Student: The target is an HXXEE domain-containing protein from Actinomycetes: MNNRDKAWAWTAGLIAIHQAEEVLVSVDDWFRRVGTTGSPWLDRHIDGNWMADHKASKRLAAQAAQTTALMMAWRLSRDSDLATRTLTSILVAGWSAAFGMHIAASIHTRTVMPGTSTSVIPGWLGSAIVMRQVRTLTNSADRPAPPPD

The starting design is a 75-residue minibinder: DEDIEEEEEAIEEEQAYIVEFAAKLLIKILIVIQFPPLAGGGSDDENMAEVKSLVAELVRLVTELEKEKAELKAK

This is the structural model for those sequences.
């Protein structure tokens, strides 16, 4: 498996495991019990987030759409070091912010917000691995020759 | 021979454009699902229809790109 596919496998895997926990256990149901995450911004956005929804069918539909989009992004980018490192870095950065929000909300509420366990492993640990894979792509990439002066 | 080379250059340029556009579709799909207010959202039903449309378009573009690459390779 080449380094581009390794970067995608780790990125897709850490996302998939975290999102699977959120499909199995509704963040919205948890939110109704605790009343607040400690952040007014998160409180506002949980109700709108499809992956948090009370209905498992909606969470599953959201996950299916996201998985399809991620698979298409891999098919688009797997022939390019630049495209792979760009897309996987953006995805990991976005989900790492989500991982931090899960951990902070769990600490504040003194409960376990759904998704917190997978935010640590494979979340943040997998993110570090992806960033190492991205560095490998940057260092190994054959860059086009610069234009002549 | 020249016609094949010109066709290859046109296809490569189109492919780069398609990849860039498809990446933007991916990001928009994720934002509509995760952050509907940032997406400028309508109702939940309108956003769901939009996501279905964006995913279908993304799949179509990737399929078209792969078909064009396969046709070029066969020449």
């Amino acid at each position: 498996m080449n380094n581009r596919d390794k970067a995608w496998a780790w990125t897709a895997g850490l996302i998939a495991i975290h999102q699977a926990e959120e499909v199995l256990v509704s963040v919205d149901d948890w939110f109704r019990r605790v009343g607040t995450t400690g952040s007014p911004w998160l409180d506002r956005h949980i109700d709108g987030n499809w992956m948090a929804d009370h209905k498992a069918s909606k969470r599953l539909a959201a996950q299916a759409a996201q998985t399809t989009a991620l698979m298409m992004a891999w098919r688009l980018s797997r022939d390019s070091d630049l495209a792979t490192r760009t897309l996987t870095s953006i995805l990991v950065a976005g989900w790492s912010a989500a991982f931090g929000m899960h951990i902070a909300a769990s600490i504040h509420t003194r409960t376990v917000m759904p998704g917190t366990s997978t935010s640590v492993i494979p979340g943040w640990l997998g993110s570090a691995i992806v960033m190492r894979q991205v560095r490998t792509l940057t260092n190994s990439a054959d860059r086009p020759a610069p234009p002549p002066d | 021979d020249e016609d094949i080379e010109e066709e290859e250059e046109a296809i490569e340029e189109e492919q780069a454009y398609i990849v860039e556009f498809a990446a933007k579709l991916l990001i928009k799909i994720l934002i509509v699902i995760q952050f509907p207010p940032l997406a400028g959202g309508g109702s939940d039903d309108e956003n769901m229809a939009e996501v279905k449309s964006l995913v279908a378009e993304l799949v179509r573009l990737v399929t078209e790109l792969e078909k064009e690459k396969a046709e070029l390779k066969a020449k």

How does it sit on the target?

Tutor: The structures and the effects on binding are all computed predictions, with nothing measured. The binder lays two helices against a largely helical surface. On the first, V19, A22, L26 and L30 meet a patch that includes the target's L76, A69 and W95. The connecting loop lies by target W41 and H45. On the second helix, M48 rests against target W50, and L58, V59 and V62 gather around target M72. Binder D44, E66 and K69 form salt bridges with target K58, R75 and D79, respectively.

Student: Call the best design so far the parent sequence. Does K69S give the binder better affinity than the parent sequence has?

Tutor: No, predicted affinity is far poorer. K69, late in the second helix, pairs its positive charge with the target's D79. Serine is short and neutral and finds no lasting partner, which suggests that the salt bridge matters.

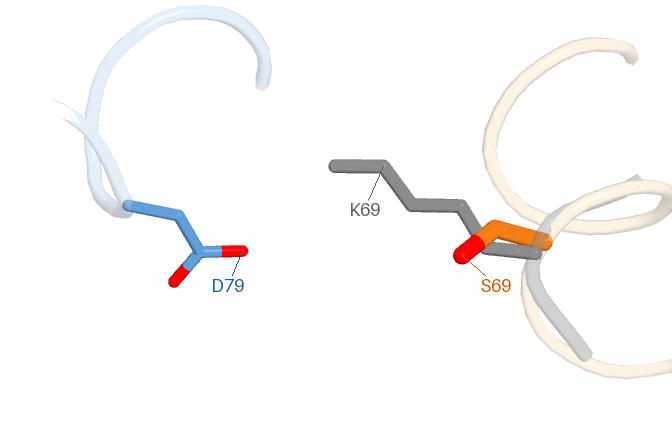
The K69S edit beside target D79, with the old side chain gray, the new one orange and the target's residues blue. Here and below, any dashes link polar atoms that lie close in one sampled model; the discussion ignores those that don't recur across predictions.

Student: What is the expected binding outcome of M48Y?

Tutor: Probably much improved binding, and this design becomes the parent sequence. Methionine at this second-helix position touches the target's W50. Tyrosine keeps that contact, reaches target A61 and A62, and hydrogen-bonds to the A61 backbone. A broad ring with a polar tip seems to suit the spot. Elsewhere, binder Q15 and V32 gain hydrogen bonds to target D79 and N49, while binder F35 leaves target W41.

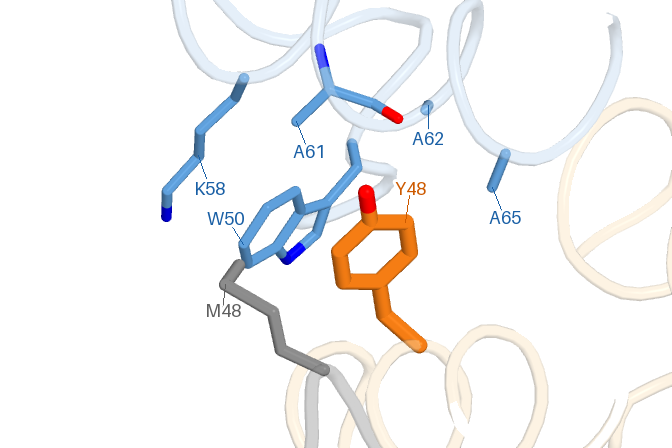
M48Y among target W50, K58, A61, A62 and A65.

Student: If you tried P37E in the binder, what would you anticipate for binding?

Tutor: Essentially no predicted change, so proline stays. In the loop, it lies against the target's W41, L42 and H45. Glutamate instead meets target R44 and H45, hydrogen-bonding to the histidine. The polar contacts may make up for the lost nonpolar ones.

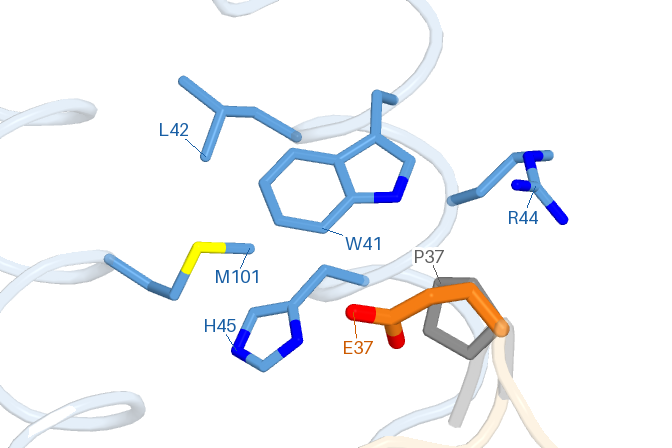
P37E with target W41, L42, R44 and H45.

Student: Does I18T give better affinity than the parent sequence has?

Tutor: No, the modelled affinity is much poorer. I18, on the first helix, leans on the target's L76, whereas the smaller, more polar threonine holds no consistent contact. The binder shifts, and its Q15 loses hydrogen bonds to target L76 and D79. Isoleucine probably helps seat this part of the helix.

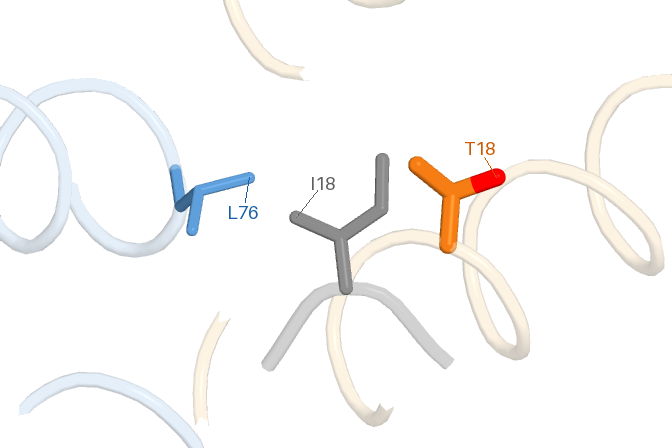
I18T next to target L76.

Student: What binding outcome is expected from L26D?

Tutor: Probably greatly diminished binding. L26 sits on the first helix against the target's L91. With aspartate, the binder cannot be placed reliably, so there are no new contacts to read. The likely trouble is burying a charge against a hydrocarbon surface, where nothing replaces the water it gives up.

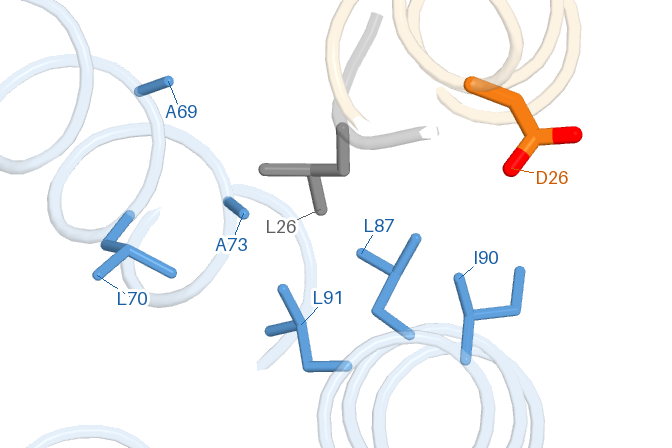
L26D laid onto the parent sequence's pose, near target A69, L87, I90 and L91.

Student: What would you anticipate from V19K?

Tutor: A large decline in predicted binding. This first-helix valine nestles among the target's L76, A83 and L87. Lysine still reaches the first two but loses L87, and binder Q15 loses its hydrogen bond to target D79. A compact nonpolar side chain appears to fit here better than a long, charged one.

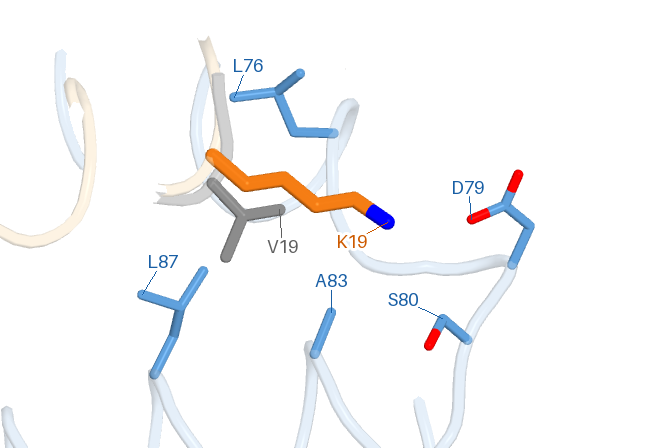
V19K with target L76, D79, A83 and L87.

Student: Does A23S improve on the affinity of the parent sequence?

Tutor: No, computed affinity is about equal, and alanine stays. From the first helix, A23 only grazes the target's L87 and I90. Serine brushes those and target T86 just as lightly. So loose a contact may leave room for a small hydroxyl group without rewarding it.

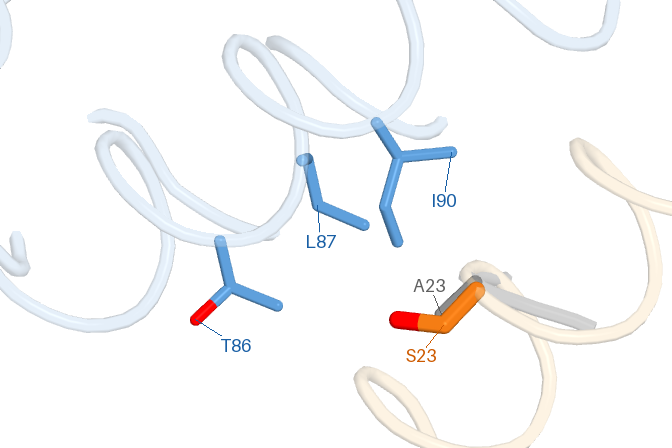
A23S beside target T86, L87 and I90.

Student: What is the expected outcome of P36I?

Tutor: Probably much weaker binding. The loop's P36 rests on the target's H45 and N49, while isoleucine contacts target W50 and the binder settles differently. Binder F35 gains contacts, but I29 and L30 lose theirs with target Q66 and G94. Proline restricts the backbone, so it may hold the loop in a shape that suits the wider interface.

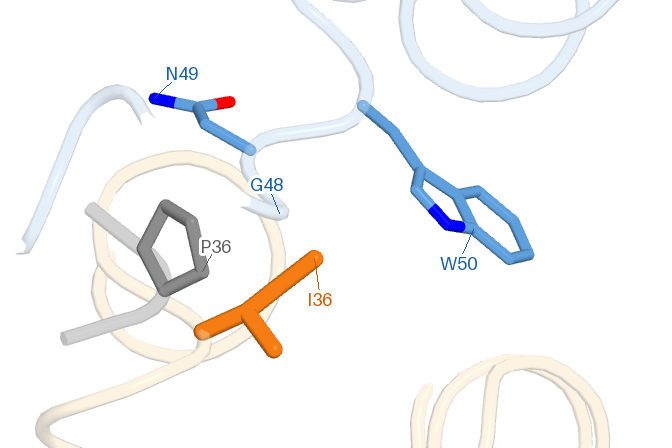
P36I with target G48, N49 and W50, the old binder laid onto the new pose.

Student: If you tried Q34T, what would you anticipate?

Tutor: Essentially no change in modelled binding, so the edit is not kept. Q34 ends the first helix, hydrogen-bonding to the target's Q19 and touching its W95. Threonine keeps W95 and bonds instead to target Q66 and, through its backbone, to target N49. It looks like an even trade of polar partners.

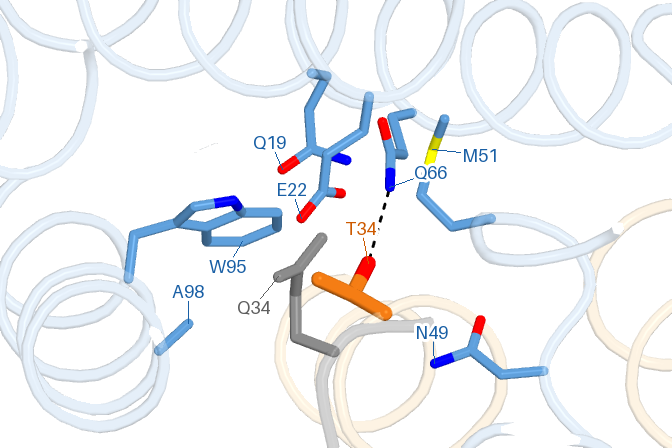
Q34T among target Q19, N49, Q66 and W95.

Student: Does A22R give better affinity than the parent sequence has?

Tutor: No, far poorer affinity is predicted. A22, on the first helix, makes only glancing contact with the target's L76 and L87, and the arginine design has no trustworthy placement. Light contact need not mean spare room: a long, charged side chain probably cannot fit between the helix and those leucines.

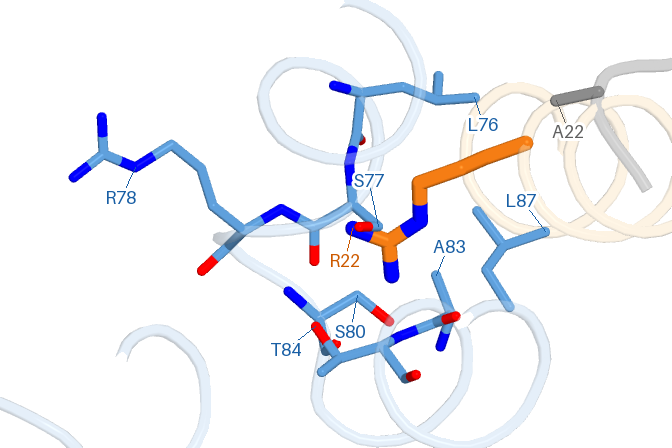
A22R laid onto the parent sequence's pose, near target L76, S80, A83 and L87.

Student: What should I expect for binding with V62N?

Tutor: Probably a large loss. V62, on the second helix, sits against the target's M72 and L76. With asparagine, how the binder docks becomes uncertain. Its amide needs hydrogen-bond partners, which those greasy side chains are unlikely to supply.

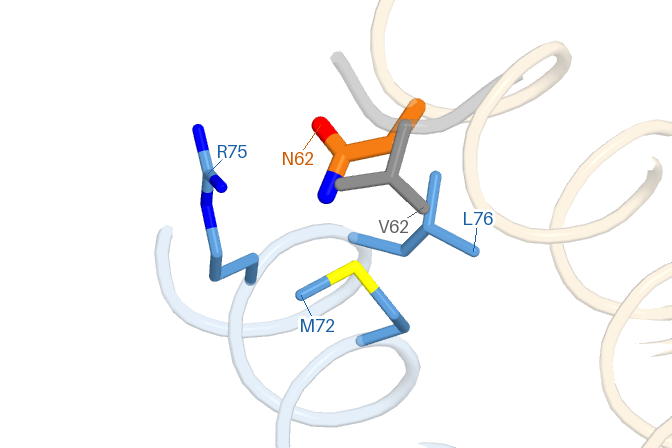
V62N with target M72, R75 and L76.

Student: What would you anticipate from Q34Y?

Tutor: Essentially no change in predicted binding, and the parent sequence stands. Tyrosine keeps glutamine's contacts with the target's Q19 and W95, adds a hydrogen bond to target E22 and reaches target M51 and A98. Meanwhile, binder V32 and I33 lose backbone hydrogen bonds to target N49 as nearby contacts rearrange, which may offset the gains.

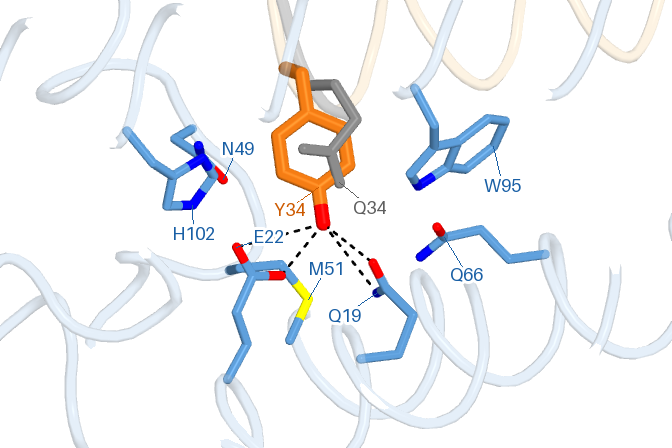
Q34Y among target Q19, E22, M51 and W95.

Student: Does P36L give the binder better affinity?

Tutor: No, its computed affinity is far poorer. Where proline meets the target's H45 and N49, leucine leaves the binder without a dependable docked position. Both leucine and isoleucine fare badly here, so hydrophobicity alone seems no substitute for proline's compact, rigid ring.

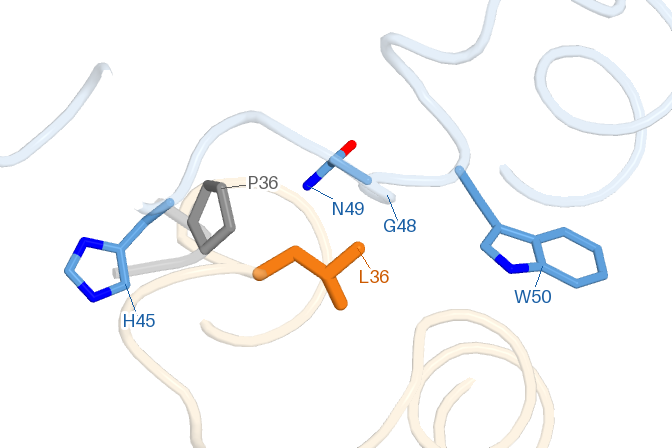
P36L laid onto the parent sequence's pose, beside target H45, G48, N49 and W50.

Student: What is the expected binding outcome of Q34I?

Tutor: Probably unchanged binding, so it is not carried forward. Isoleucine stays against the target's W95 but cannot make glutamine's hydrogen bond to target Q19. That bond appears to be dispensable.

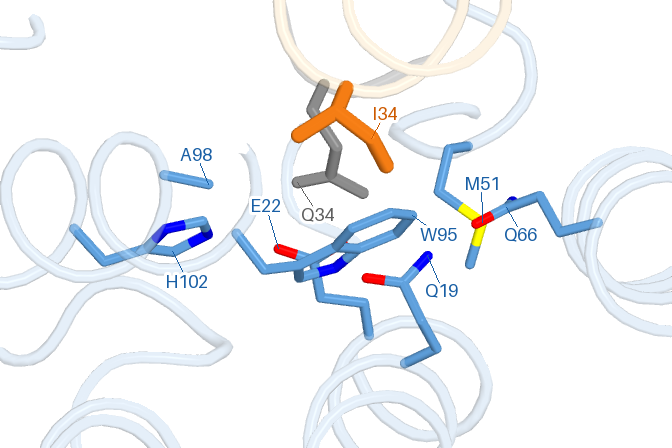
Q34I with target Q19, M51, W95 and A98.

Student: And if you tried A22V?

Tutor: I would expect a steep decline in binding. Valine presses on the target's L76, which alanine only skims, while farther along the helix binder Q34 loses target Q19 and W95. Taken with the arginine design, this suggests that even modest extra bulk here disturbs how the helix lies.

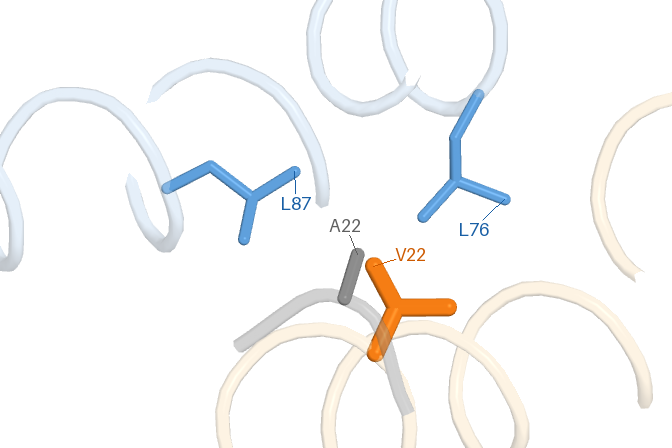
A22V beside target L76 and L87.

Student: Does P37K give better affinity than the parent sequence has?

Tutor: No, predicted affinity is about equal, and proline remains. Lysine gives up the target's W41 and L42 and lies along its R44 and H45, much as glutamate does. Opposite charges fare alike, so charge is probably not decisive at this loop position.

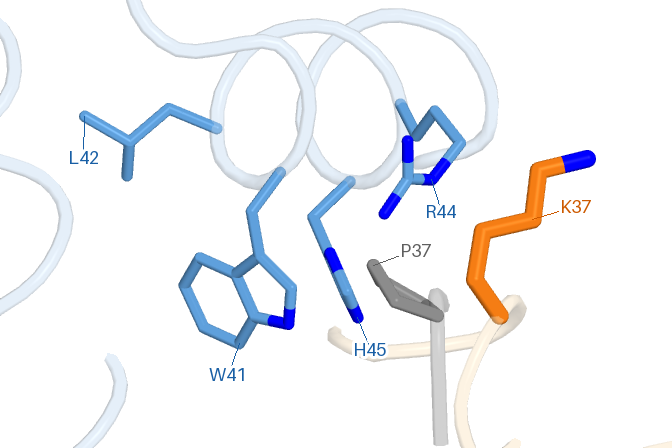
P37K with target W41, L42, R44 and H45.

Student: What binding outcome is expected from Q34N?

Tutor: Probably improved binding, and this design, which also carries Y48, becomes the parent sequence. Asparagine is one carbon shorter than glutamine. It lets go of the target's Q19 and W95 and rests against target A98. A shorter amide may fit the helix end more comfortably, but the contacts alone do not explain the gain.

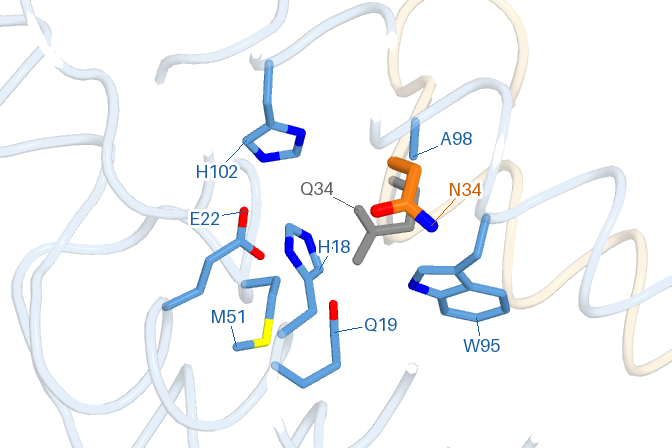
Q34N among target Q19, W95, A98 and H102.

Student: If you tried P37E on this parent sequence, what would you anticipate?

Tutor: A decline in predicted binding, so proline is kept. Glutamate again loses proline's contacts with the target's W41 and L42. This time it only touches target H45, without the hydrogen bond or the contact with target R44, so the loss may go uncompensated. An edit that is neutral alongside binder Q34 can be costly alongside N34.

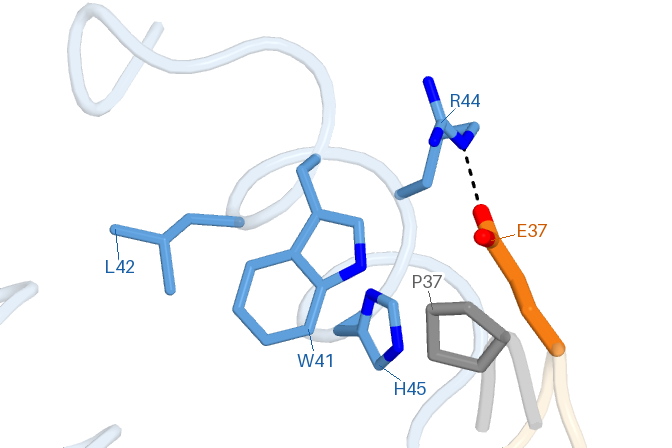
P37E in the N34 binder, with target W41, L42, R44 and H45.

Student: Which design comes out best overall?

Tutor: The one carrying M48Y and Q34N, which is predicted to bind far better than the starting design and has a confidently modelled interface: DEDIEEEEEAIEEEQAYIVEFAAKLLIKILIVINFPPLAGGGSDDENYAEVKSLVAELVRLVTELEKEKAELKAK

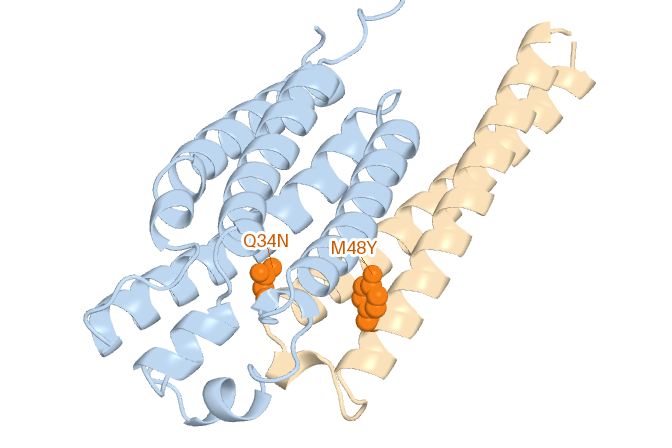
The whole final complex, with the target pale blue, the binder pale orange and the changed side chains, Y48 and N34, as orange spheres.

Student: What does this target want from a binder?

Tutor: The predictions favor a closely fitted nonpolar face. Binder I18, V19 and V62 surround the target's L76, and binder L26 meets target A69, L87 and L91. The polar or charged replacements tried at these positions all fare much worse. Binder position 22 does best as a small alanine, while 23 tolerates serine.

Around that face, the predictions favor tyrosine at binder position 48, lying against target W50 and bonding to the A61 backbone, and lysine at 69 to pair with target D79. Binder position 34 accepts varied side chains, with asparagine the best of those tried, even though tyrosine touches more of the target.

In the binder's loop, they favor proline at 36 over larger aliphatic residues. Position 37 is more forgiving, but neither charged replacement beats proline. The things to avoid are polarity in the nonpolar core, extra bulk at 22, loss of the proline at 36 and removal of the salt bridge at 69.